The target was tRNA 2-thiouridine synthesizing protein D from Cellvibrionaceae.

Target sequence: MLFSLVINSGPHSLHGGTSYNALQYAQALVRNQHKIHRLFFYGDGVYNLNAQAITPQGEFDLAAAWSTFINENNIDSVVCIAAAARRGVLDESESKRHNKAAPNLLGNSELSGLGQLIEAAATSDRVITFG

The site combined a helical surface with neighboring loops and strands. The binder was an antibody Fv with heavy (HC) and light (LC) chains.

Starting design: VH: DVQLQESGPSLVKPSQTLSLTCSVTGDSIAKNKWSWIRKFPGNRLEYMGFVSNSGNTYYNPSLKSRISITRDTSKNQYYLDLNSVTTEDTATYYCANKNPYYWGQGTLVTVSA VL: DIVLTQSPATLSVTPGNSVSLSCRASQSASRNLHWYQQKSHESPRLLIKYANKLESGIPSRFSGSGSGTDFTLSINSVETEDFGMYFCQQGLLYPYTFGGGTKLEIK

Numbering is sequential along each chain, and residues without an HC or LC label belong to the target. The starting HC contacted E72, N74 and I75, while the LC met helical N71 and E72 and loop residues A51, N104, L106 and G107. All structures and outcomes were computed, not measured experimentally.

## Trial 1

Judged against the starting design, the HC N99→R variant's predicted hold on the target was far looser. This CDR-H3 asparagine had only grazed N71. The variant could not be placed reliably, so any crowding by the longer arginine remained conjecture.

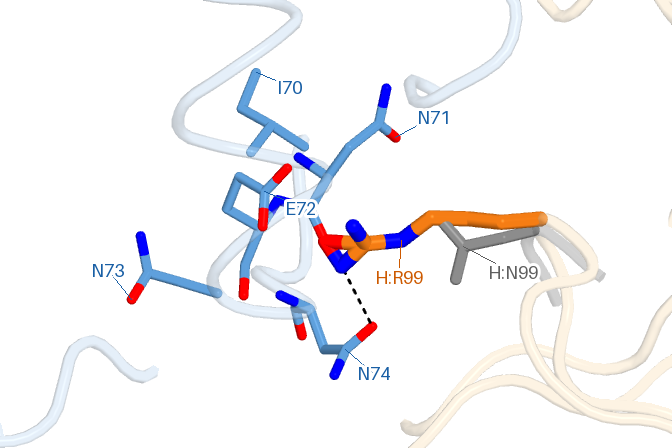
HC N99→R near target N71 and E72, with the old side chain gray, the new one orange and target residues blue. Dashes in these pictures mark polar contacts in a single prediction; the description keeps to bonds found in a majority of the models.

## Trial 2

LC L93→Y with LC Y94→W was predicted to make the binder much less potent. In CDR-L3, the leucine had packed against N104, and the tyrosine had rested on G107 and hydrogen-bonded to its backbone. The larger rings may have fitted this loop poorly, but no dependable pose emerged.

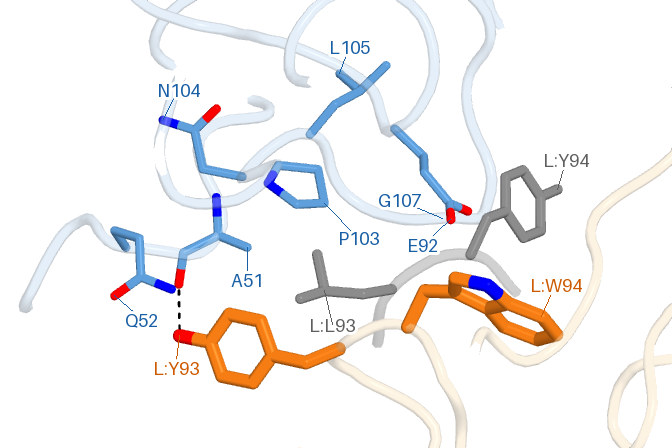
LC L93→Y and LC Y94→W near target N104 and G107.

## Trial 3

Modeling suggested that, upon HC N32→D and LC Y94→F, the binder lost affinity. The CDR-H1 asparagine had hydrogen-bonded to N74, and aspartate lacks its donor group; phenylalanine likewise lacks the hydroxyl for bonding to G107. Either could have mattered, though the pose was uncertain.

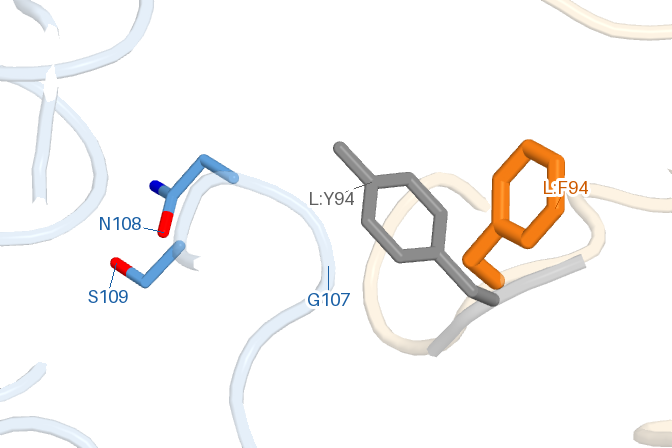
LC Y94→F near target G107 and N108.

## Trial 4

The variant with HC S54→K and LC N32→Q was expected to bind more tightly than the starting design. In CDR-H2, lysine packed against D76, which serine had only brushed, although it also approached the like-charged R38. The CDR-L1 glutamine lay loosely along A64, S67 and T68; asparagine had skimmed S67 and N71. Longer reach may have helped at either position, and both swaps were kept.

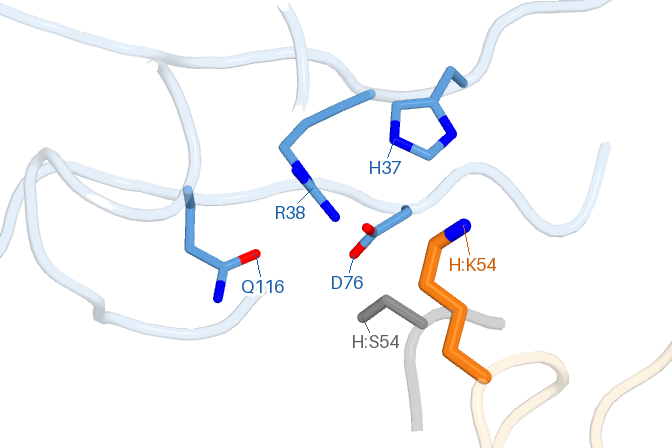
HC S54→K near target R38, D76 and Q116.

## Trial 5

For HC S52→T with HC N53→R, the prediction was tighter binding than the best design so far. Threonine came within grazing distance of E110, and arginine traded a faint N74 contact for a hydrogen bond to the H37 backbone. HC F50 and HC Y58 now packed against E110, plausibly offsetting the loss of LC Y94's contacts with G107. Both CDR-H2 swaps were carried forward.

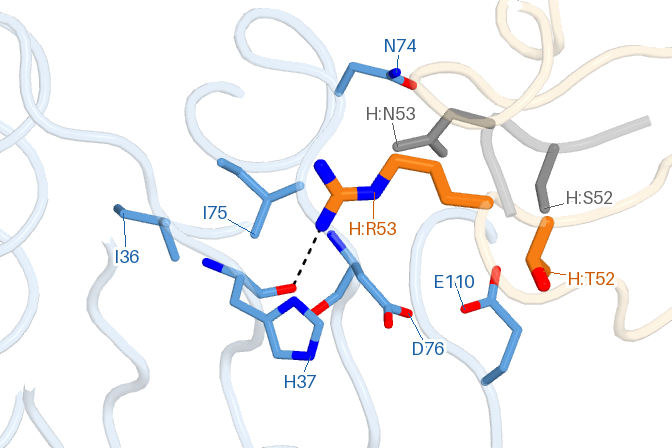
HC S52→T and HC N53→R near target H37, N74 and E110.

## Trial 6

Checked in silico, LC R31→K looked like a wash. Neither long, positive side chain contacted the target steadily from this CDR-L1 position. HC K98 lost its salt bridge to E110 at no evident cost, and arginine was retained.

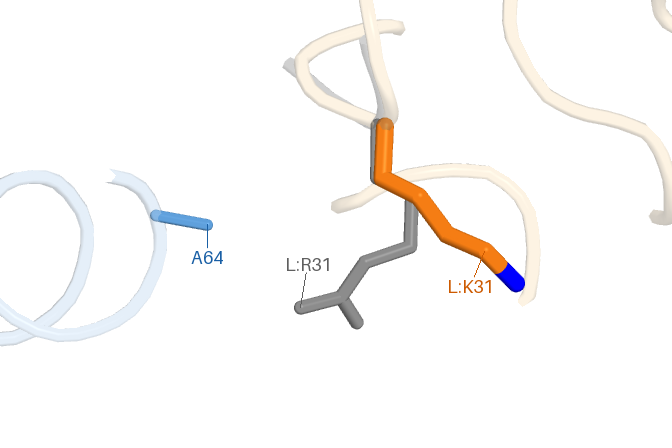
LC R31→K near target A64.

## Trial 7

Against the best design so far, HC K33→Y with LC Y96→S gave a much looser predicted hold. The lysine had bonded to the I75 backbone and formed a salt bridge with E110, whereas the uncharged tyrosine made only glancing contacts. Serine gave up LC Y96's packing against G107. The separate costs of these losses were unresolved.

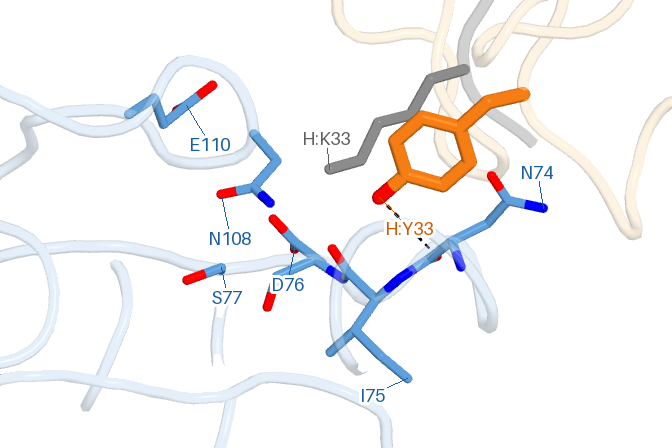
HC K33→Y near target N74, I75 and E110.

## Trial 8

LC Q32→N was predicted to render the binder less potent. Restoring asparagine replaced light contacts along the helix with a hydrogen bond to S67. HC K54 gained salt bridges to D76 and E110, while HC F50 and HC K98 lost contacts with E110. These changes offered no clear explanation, but the reversal supported keeping glutamine.

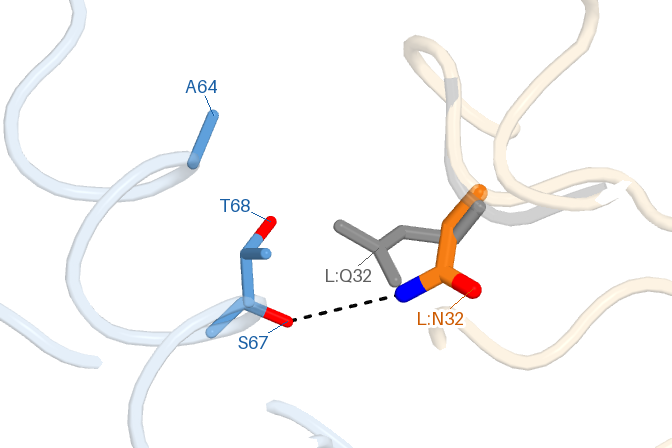
LC Q32→N near target S67 and T68.

## Trial 9

Modeling suggested that LC Y50→V with LC Y96→F cost the binder a great deal of affinity. The CDR-L2 tyrosine had packed against T68 and E72 and hydrogen-bonded to N71 and E72; valine offered only packing, against T68 and N71. Phenylalanine still rested on G107. The missing helix bonds were a plausible cause, although CDR-H1 also lost bonds to N74 and I75.

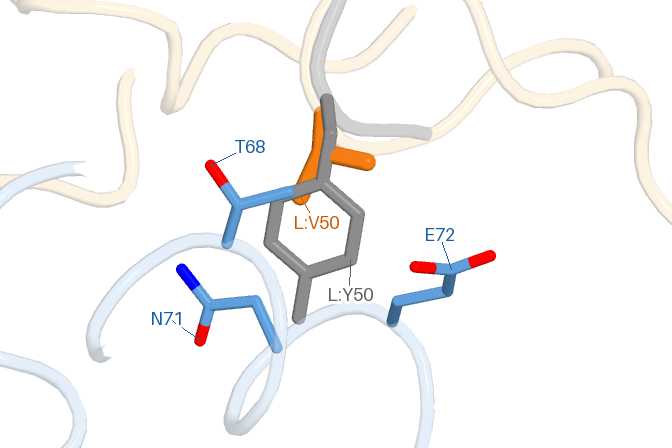
LC Y50→V near target T68, N71 and E72, with the old binder laid onto the new pose.

## Trial 10

The LC R31→N variant was expected to bind far more tightly than the best design so far. Asparagine lightly touched A64 and T68, where arginine had made no lasting contact. HC K54 gained salt bridges to D76 and E110, but these had also appeared in trial 8, so could hardly explain the gain alone. A short, neutral amide may have let CDR-L1 settle against the helix, where LC Q32 now hydrogen-bonded to S67 and T68. The swap was kept.

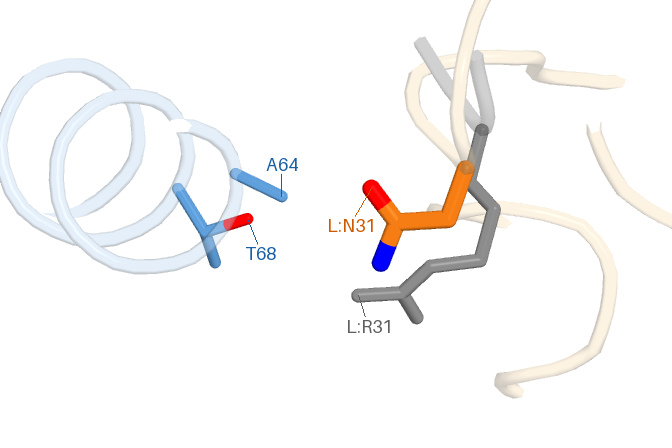
LC R31→N near target A64 and T68.

## Trial 11

For HC Y58→L with LC Y50→T, the prediction was much looser binding. The HC tyrosine had packed against and hydrogen-bonded to E110, and the LC tyrosine had gripped the helix. The shorter replacements probably could not reproduce those interactions, although no trustworthy pose was obtained.

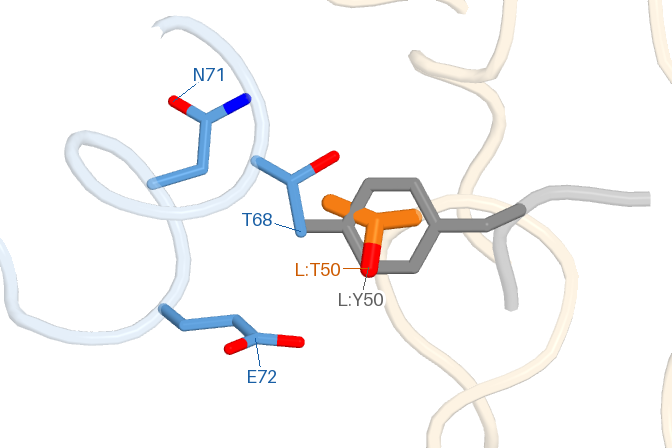
LC Y50→T near target T68, N71 and E72.

## Trial 12

In silico, HC F50→L with LC L92→K looked like a large downgrade. Leucine lost phenylalanine's faint touch on G107. Lysine preserved LC L92's packing against A51 and L106 and its backbone bond to G107, and added a bond to the A51 backbone. Placing a charge against nonpolar residues may have been costly, and HC K33 also lost its grip on N74 and I75.

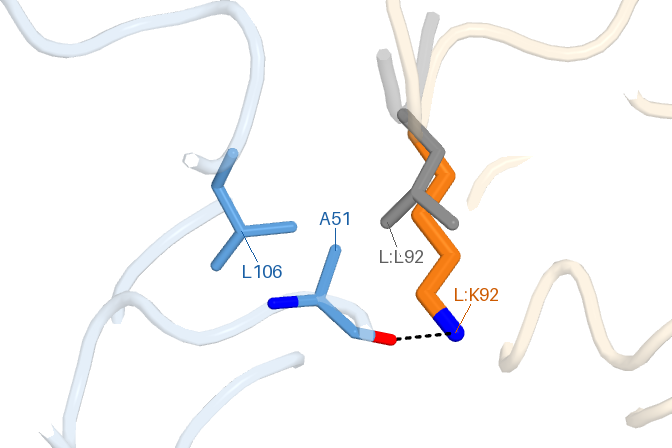
LC L92→K near target A51 and L106.

## Trial 13

With LC Y50→D and LC L92→S, the predicted hold was far looser than that of the best design so far. Aspartate forfeited the tyrosine's helix contacts and set a negative charge beside E72. Serine kept the backbone bond to G107 but no longer packed against A51 and L106. Repulsion and lost packing could both have contributed.

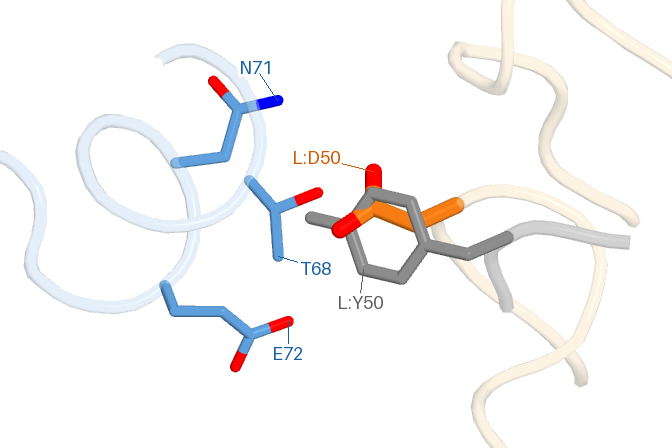
LC Y50→D near target T68, N71 and E72.

## Trial 14

LC Q32→H was predicted to render the binder much less potent. Glutamine had hydrogen-bonded to S67 and T68; histidine bonded to and packed against S67 alone. Like the shorter asparagine, the rigid ring may have lacked glutamine's flexible reach along the helix.

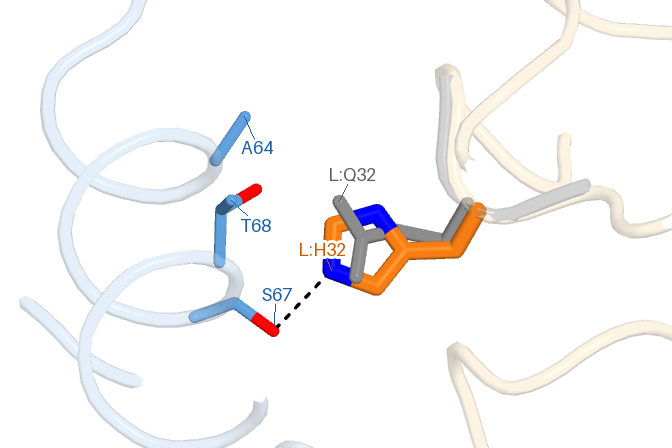
LC Q32→H near target S67 and T68.

## Trial 15

Modeling suggested that, upon HC F50→L and LC N31→T, the binder lost affinity. Leucine again made no stable contact, and threonine brushed A64 but no longer T68. HC Y58 lost its contacts with E110, perhaps outweighing LC Y94's return to G107. Neither swap was tested alone.

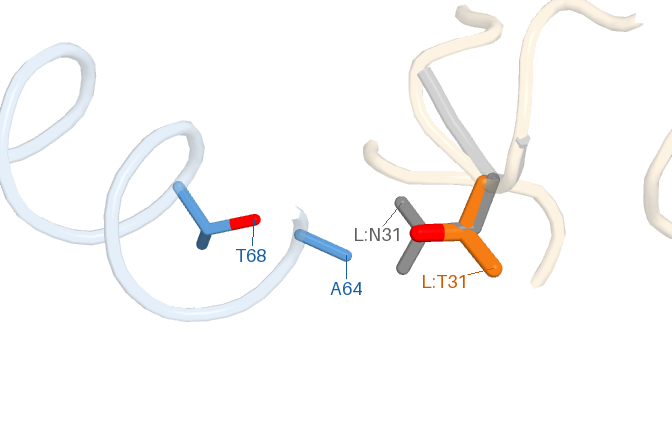
LC N31→T near target A64 and T68.

## The resulting design

The best design came from trial 10 and carried HC S52→T, HC N53→R, HC S54→K, LC R31→N and LC N32→Q. It had a confidently modeled interface and was predicted to bind far more tightly than the starting design.

Final design: VH: DVQLQESGPSLVKPSQTLSLTCSVTGDSIAKNKWSWIRKFPGNRLEYMGFVTRKGNTYYNPSLKSRISITRDTSKNQYYLDLNSVTTEDTATYYCANKNPYYWGQGTLVTVSA VL: DIVLTQSPATLSVTPGNSVSLSCRASQSASNQLHWYQQKSHESPRLLIKYANKLESGIPSRFSGSGSGTDFTLSINSVETEDFGMYFCQQGLLYPYTFGGGTKLEIK

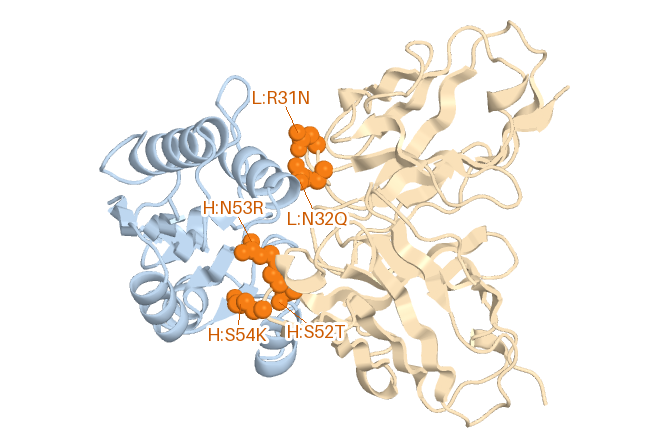
The final complex, with the target pale blue, the binder pale orange and side chains differing from the start as orange spheres.

## What the target wanted

Along the A64–E72 helix, the predictions favored neutral hydrogen-bonding side chains: a short amide at LC 31, glutamine at LC 32 and tyrosine at LC 50. These were supported by HC N99 and HC Y101 at N71, and by LC K49's salt bridge to E72. Around N74, I75, D76 and E110, the favored designs presented hydrogen-bond donors and positive charge through HC N32, HC K33, HC R53 and HC K54, with HC Y58 against E110. Near A51, N104, L106 and G107, they retained packing by LC L92, LC L93 and LC Y96.

The predictions argued against arginine at HC 99 and asparagine or histidine at LC 32. Paired swaps also cautioned, less conclusively, against small or acidic residues at LC 50, polar residues at LC 92, larger rings at LC 93 and LC 94, and replacing HC K33, HC F50 or HC Y58.